# Nanobody substitutions against the MTTase N-terminal domain

The target is the MTTase N-terminal domain of tRNA-2-methylthio-N(6)-dimethylallyladenosine synthase from Protochlamydia amoebophila.

Target sequence: KKFFVKTYGCQMNELDSEIMIGQLENRGLTRSHDENDADLLIFNTCSIRDLAERKVMGKLGKLGLTKQSQAIIGVTGCMANAKKDSLFQKLPHIDFVLGTNNIHDLNHVLDEVLA

Starting nanobody (VHH), numbered sequentially along the chain: QVQLVESGGGLVQAGGSLRLSCAVSGRTSRIKATGWFRQAPGKEREFVATIFLRTGRTLYADSVKGRFTISRDTAKNMVFLQMNSLKIEDTALYYCAVAVILWGEDITDEEDFAYWGQGTQVTVSS

Predicted complex (target, then binder):
Amino acid sequence: KKFFVKTYGCQMNELDSEIMIGQLENRGLTRSHDENDADLLIFNTCSIRDLAERKVMGKLGKLGLTKQSQAIIGVTGCMANAKKDSLFQKLPHIDFVLGTNNIHDLNHVLDEVLA
Amino acid sequence: QVQLVESGGGLVQAGGSLRLSCAVSGRTSRIKATGWFRQAPGKEREFVATIFLRTGRTLYADSVKGRFTISRDTAKNMVFLQMNSLKIEDTALYYCAVAVILWGEDITDEEDFAYWGQGTQVTVSS
Repeated sequence: KKFFVKTYGCQMNELDSEIMIGQLENRGLTRSHDENDADLLIFNTCSIRDLAERKVMGKLGKLGLTKQSQAIIGVTGCMANAKKDSLFQKLPHIDFVLGTNNIHDLNHVLDEVLA
Repeated sequence: QVQLVESGGGLVQAGGSLRLSCAVSGRTSRIKATGWFRQAPGKEREFVATIFLRTGRTLYADSVKGRFTISRDTAKNMVFLQMNSLKIEDTALYYCAVAVILWGEDITDEEDFAYWGQGTQVTVSS
């Protein structure tokens, strides 16, 4: 299986992305730089309230329109203060959300969403 | 959307057993976990149990561990709560609910669940 990671925002998000990439490779997944060729897509964002968040929301909305499919979509990073009901209503095709403090839980969440 | 219907509630004597069912219909392909919550009169709704539909992993509130068992029938889109050794304090309206987004490895808070049933009453008498 292939994975795609897109990182938005600050240096702290880049470190979290490197940690997740290591975890995914240890799990046997291969990194892809083509989001259309991946079985797992992770969008790592710094803040829900800035321009980077709006770009992430647009990307996720587009993926929902073009991927009715089996690809698993996760959002990570500074989403910890998001209202869960609000995010679900806006982007119902997301499969998981991990806040900055929970990045190390990635493998447990993947056990529940990946084949 | 997703519709949930609970059944199996009723009146039972303390020490007895009941089996609750949760039938799930609609857009079921994105459901990741199903849980049970309960609300006794005058109290806030509290977590009872969760089952993750892919792996069968379960989580239980401490107050029900060893007495209640959550299980699933994925072919029928049903989740069950077997309640044994019932106590008077188990009297409550029992709700099933489903999570479509995993917010971490422990799915036990009300906010983790997107769709809710109407509840089925369990009354435990002495």

All structures and binding effects here come from computation, not measurement.

## F52D

Engineered into the starting design, F52D is predicted to loosen binding sharply. The binder's F52, in CDR2, packs against the target's E112, and with aspartate there the complex has no reliable pose. Losing the ring and putting a negative charge beside a glutamate could both contribute.

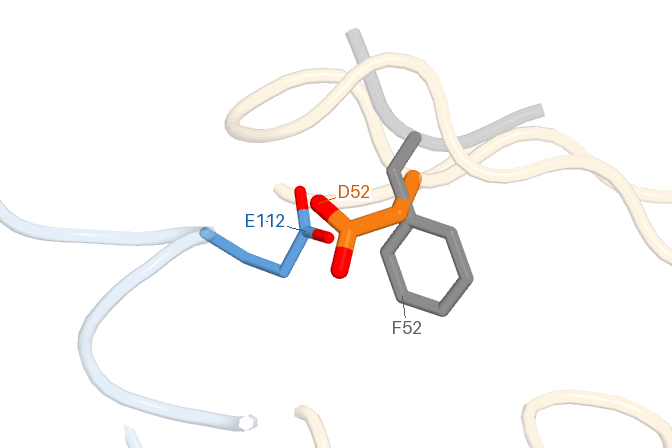
F52D beside target E112, laid onto the earlier pose, with the old side chain gray, the new one orange and target residues blue. Here and below, any dashes link polar atoms that lie close in one sampled model; the text goes by what most predictions agree on, which may be fewer bonds.

## R54H

As for R54H, predicted affinity stays about where it is. This CDR2 arginine hydrogen-bonds to the target backbone at D111 and L114 and lies along E112 through A115. The shorter histidine keeps only the L114 bond and the E112 packing, so the remaining contacts seem dispensable. The running best keeps R54.

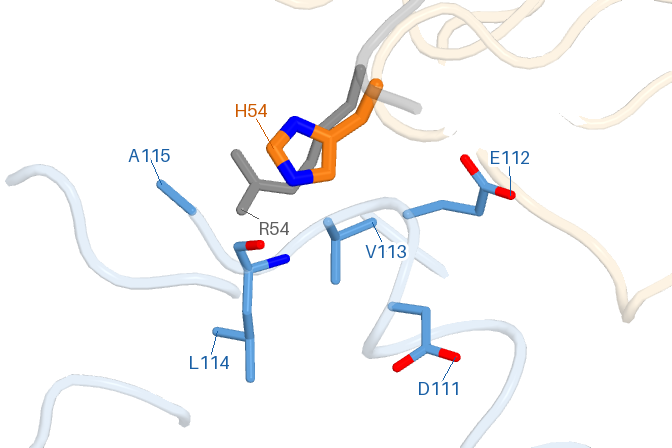
R54H with target residues D111 through A115.

## I101Y

The I101Y variant is predicted to bind far less avidly than the running best. In CDR3, I101 sits against a hydrophobic patch made of the target's F88, I94 and F96. Tyrosine keeps F88 but trades the other two for D95 and V97.

Nearby, the binder's W103 picks up target A80, and its G104 forms a backbone hydrogen bond with target V97. My inference is that the larger, more polar ring fits the patch poorly and shifts the loop.

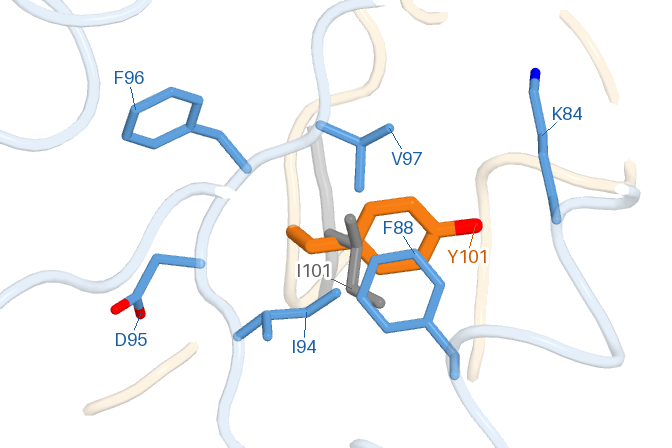
I101Y among target K84, F88, I94, D95, F96 and V97.

## A114S

With A114S in the binder, predicted affinity rises. Both alanine and serine at this CDR3 position pack against the target's F88, and the hydroxyl makes no new bond to the target.

The gains are elsewhere in the loop, where the backbone of W103 now hydrogen-bonds to target N102, and that of E105 to target D105. Serine may help indirectly by favoring a better loop conformation. This variant becomes the running best.

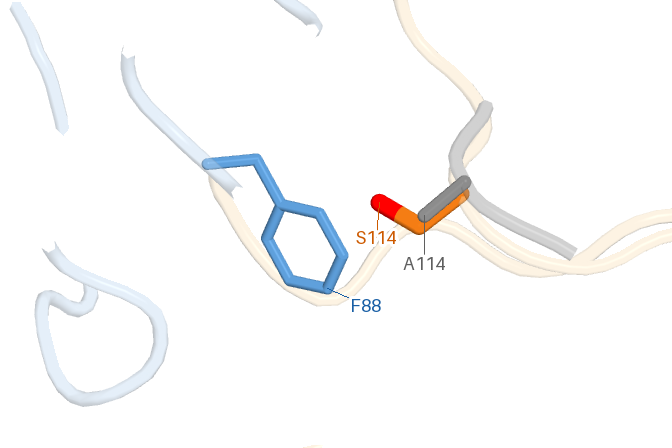
A114S next to target F88.

## T55N

T55N is likely a setback. The CDR2 threonine packs against and hydrogen-bonds to the target's E112, and asparagine does both while adding a backbone bond to the same residue.

Next door, however, the binder's R54 gives up its bonds to target D111 and L114 for new ones to E112 and A115. That rearrangement might be the cost, but R54H tolerates losing the D111 bond, so the contacts do not settle it. T55 stays.

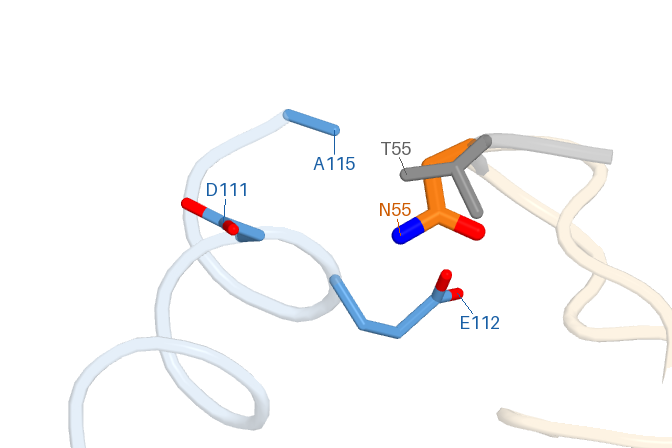
T55N with target D111, E112 and A115.

## V100N

Built into the running best, V100N is predicted to preserve binding. Valine at this CDR3 position rests on the target's F88, whereas asparagine only grazes I94 and D95.

The binder's R30 and I101 lose contacts with target I94, while W103 exchanges target K84 for A82, K83 and F88. These changes may roughly cancel. The running best keeps V100.

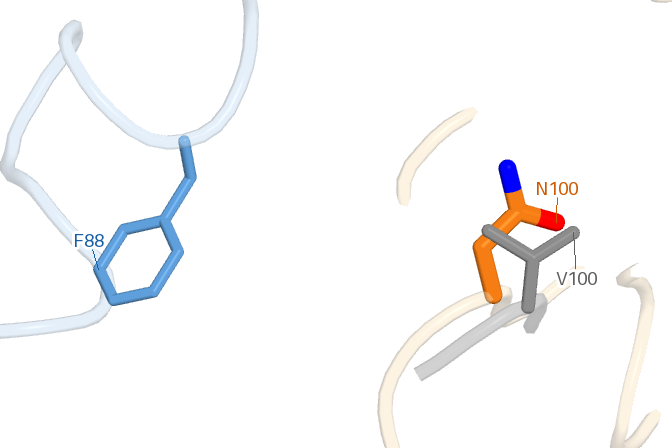
V100N near target F88.

## G104Y

On G104Y, the prediction is much weaker affinity. This CDR3 glycine lies close to the target's V97, L98, N102, D105 and V109 while hardly touching them. Tyrosine packs against L98 and N102 and makes a backbone bond with V97.

In exchange, the binder's W103 loses its bond to target N102, and its L102 comes off target V109. CDR2 contacts shift too. The ring probably finds room only by displacing its neighbors.

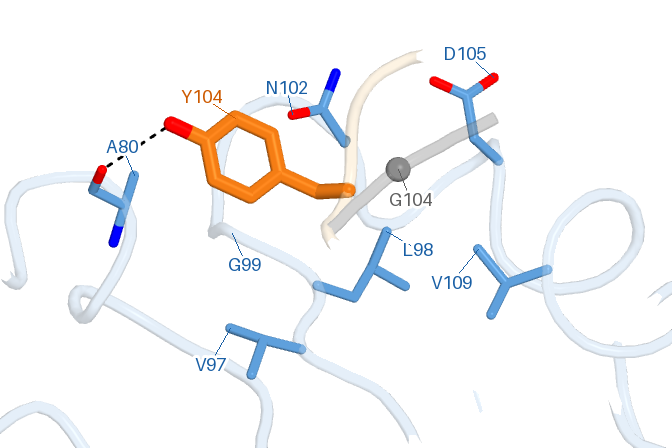
G104Y with nearby target residues, including V97, L98, N102, D105 and V109.

## I101Y with S114 in place

On this background, the I101Y variant is again expected to bind far less avidly than the running best. Tyrosine now keeps the target's F88 and I94, reaches D95 and V97, and hydrogen-bonds to the K84 backbone. The binder's D109 also gains a salt bridge with K84.

Yet position 101 again loses target F96, both backbone bonds that came with A114S disappear, and the binder's S114 leaves F88. The two results suggest that the patch suits a compact aliphatic side chain.

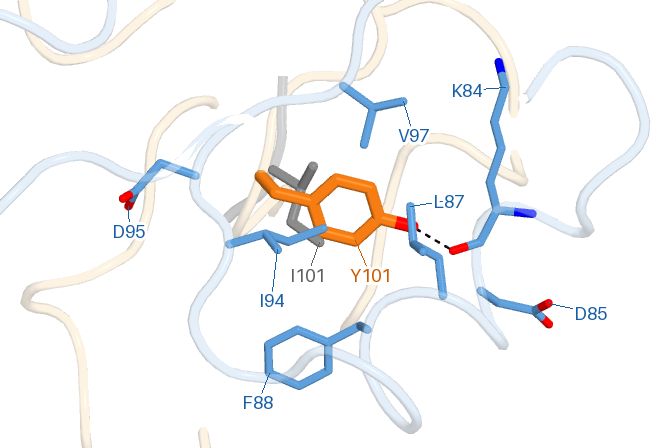
I101Y with target residues including K84, F88, I94, D95 and V97.

## R30Y

When the binder takes R30Y, its predicted affinity falls steeply. In CDR1, R30 hydrogen-bonds to the target backbone at P92, H93 and I94, packs on H93 and forms a salt bridge with D95. Arginine suits such a loop because it offers several hydrogen-bond donors along with a positive charge.

Tyrosine holds no lasting contact, and CDR3 loses its backbone bonds to target N102 and D105. R30 therefore looks like an anchor for the interface.

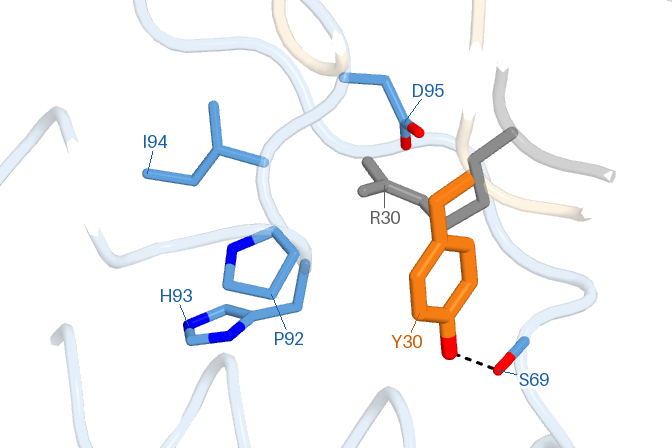
R30Y beside target S69 and the P92 to D95 loop.

## E105K

E105K is likely an improvement. The CDR3 glutamate hydrogen-bonds to the target's H108, but it also holds a negative charge close to the target's D105. Lysine gives up the H108 bond while keeping the backbone bond to D105 and the packing on both residues.

No new salt bridge appears, so relief of charge repulsion is the most plausible explanation. K105 joins S114 in the running best.

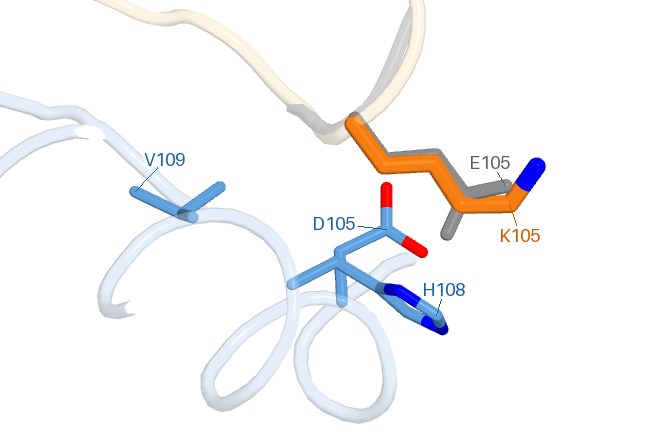
E105K with target D105, H108 and V109.

## S114N

Introduced into the running best, S114N is predicted to leave binding much the same. Asparagine packs on the target's F88 just as serine does, and the binder's W103 adds a contact with target A80. Position 114 seems to accept either small polar residue, and serine stays.

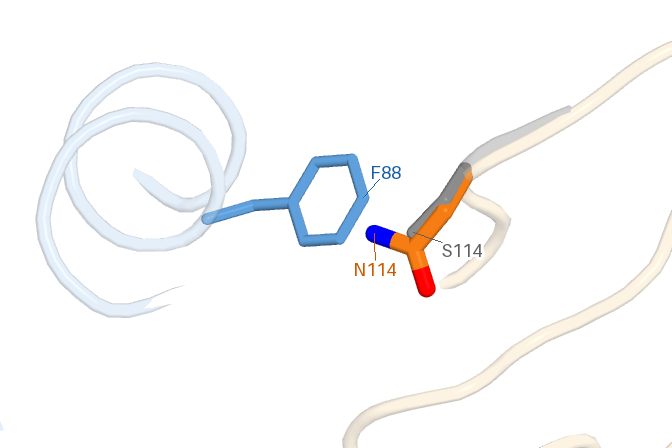
S114N next to target F88.

## L102F

For L102F, the computed result is weaker affinity. The binder's L102, in CDR3, pairs its backbone with the target's D95 and V97, while its side chain lies on V109 and E112. Phenylalanine keeps all of this and also reaches F96 and V113.

However, the salt bridge between the binder's R57, in CDR2, and target E112 is lost. The bulkier ring may disturb that pairing by more than its extra packing is worth.

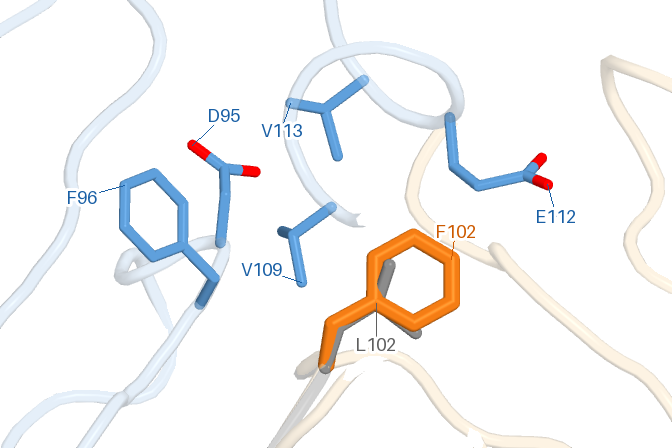
L102F among target D95, F96, V109, E112 and V113.

## G104E

The G104E variant is predicted to bind less avidly than the running best. Glutamate only brushes the target's V97 and V109, and the backbone bonds from binder W103 to target N102 and from binder K105 to target D105 both disappear. Repulsion by D105 could play a part, but the tyrosine result suggests that charge is not the whole problem.

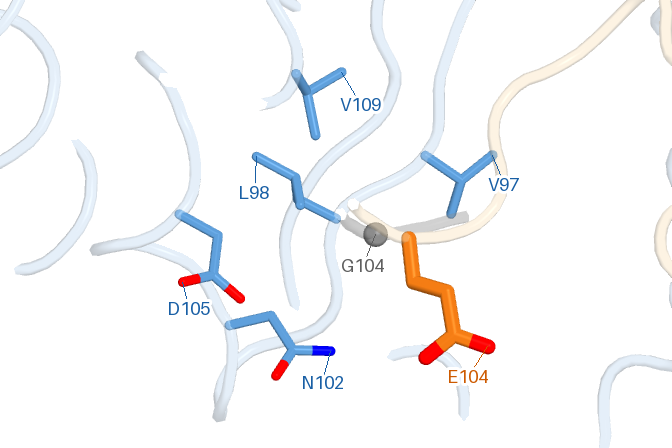
G104E with target V97, L98, N102, D105 and V109.

## G104N

With G104N, the binder's predicted affinity falls. Neutral asparagine makes the same faint contacts as glutamate and loses the same two backbone bonds.

All three replacements break the W103 bond to target N102, whatever their charge or size. The loop probably needs glycine's lack of bulk, or its backbone freedom, to lie close to the target here.

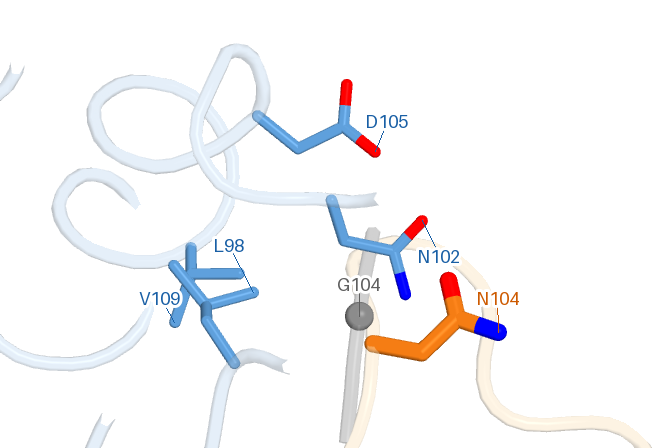
G104N with target L98, N102, D105 and V109.

## F52S

F52S is likely a step backward. Serine replaces the ring's packing against the target's E112 with a hydrogen bond to it, and the binder's T55 gains contact with target D111.

An exposed hydrogen bond competes with water and may not repay the lost packing. Both small replacements thus point to the value of the ring, with aspartate's charge plausibly explaining its larger penalty.

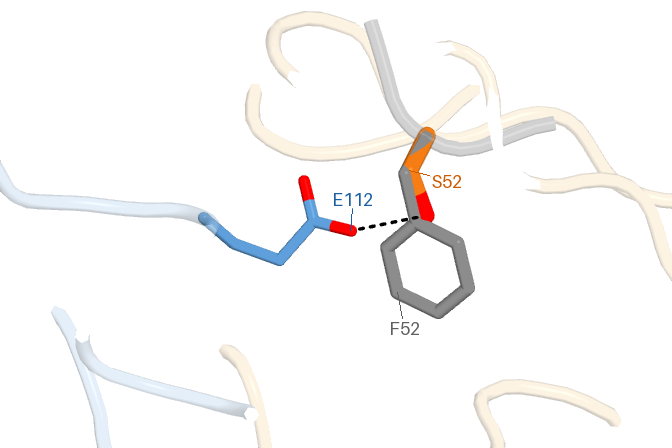
F52S beside target E112.

## W103I

Placed in the running best, W103I is predicted to loosen binding. The CDR3 tryptophan spreads across the target's K84, L87 and V97, and its backbone bonds to N102. Isoleucine packs only on K83 and V97.

The N102 bond goes, as does the binder's K105 bond to target D105, and a new backbone bond from G104 to target V97 does not compensate. A branched aliphatic side chain seems unable to cover this surface.

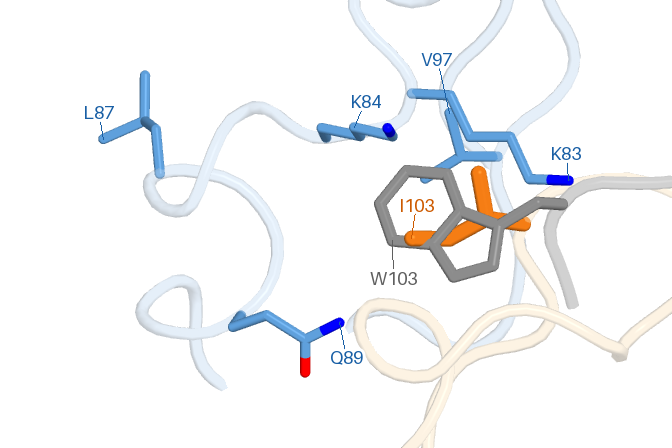
W103I with target K83, K84, L87, Q89 and V97.

## W103F

As for W103F, predicted affinity is essentially unchanged. Phenylalanine retains the packing on the target's K84, L87 and V97, along with the backbone bond to N102. Set beside the isoleucine result, this suggests that a flat aromatic face matters more than tryptophan's second ring. The running best keeps W103.

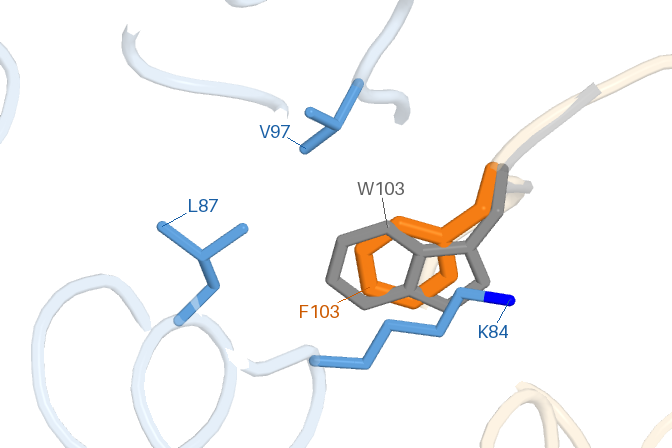
W103F with target K84, L87 and V97.

## K105P

The K105P variant is expected to bind less avidly than the running best. Proline still packs on the target's D105 but trades H108 for V109. It has no backbone NH to donate, which fits the loss of the hydrogen bond to D105. The binder's W103 also loses its bond to target N102, perhaps because proline constrains the loop. Lysine stays.

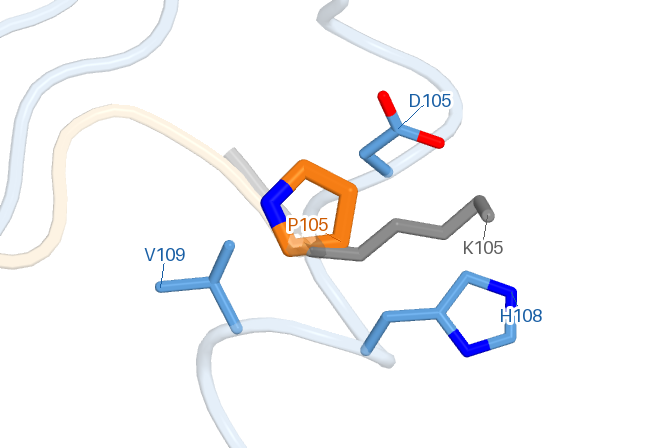
K105P with target D105, H108 and V109.

## The overall best design

The best design carries A114S and E105K. It is predicted to bind far better than the starting nanobody, and its interface is modelled with confidence.

Final sequence: QVQLVESGGGLVQAGGSLRLSCAVSGRTSRIKATGWFRQAPGKEREFVATIFLRTGRTLYADSVKGRFTISRDTAKNMVFLQMNSLKIEDTALYYCAVAVILWGKDITDEEDFSYWGQGTQVTVSS

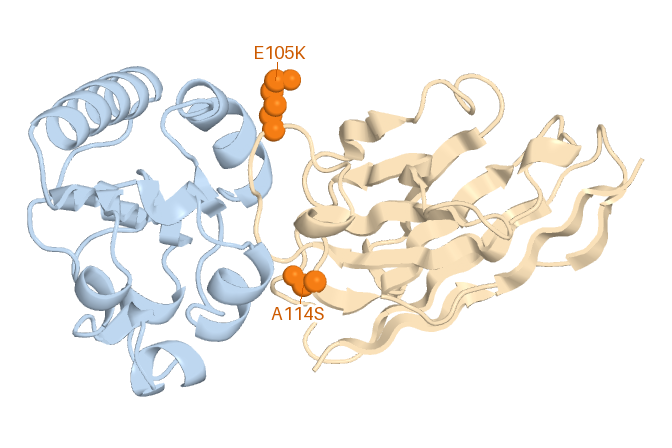
The whole final complex, with the target pale blue, the binder pale orange and the side chains that differ from the start as orange spheres.

## What this target wants from a binder

In CDR3, the predictions favor a compact hydrophobic residue at binder position 101, against the target's F88, I94 and F96. At 102 they favor leucine, with its backbone paired to target D95 and V97, and at 103 a tryptophan or phenylalanine across K84, L87 and V97. Glycine at 104 and lysine at 105 go with intact backbone bonds to target N102 and D105. Serine or asparagine suits 114.

In the other loops, they favor R30 against the target's P92 to D95 loop, and F52, T55 and the R57 salt bridge around target E112. Positions 54 and 100 each tolerate the one substitution tried.

The predictions argue against acidic side chains facing target D105 or E112, tyrosine at 30 or 101, small polar residues at 52, replacing G104, and proline at 105. Extra contacts from larger side chains at 55, 101, 102 and 104 all come with weaker predicted binding, so check what a substitution costs its neighbors.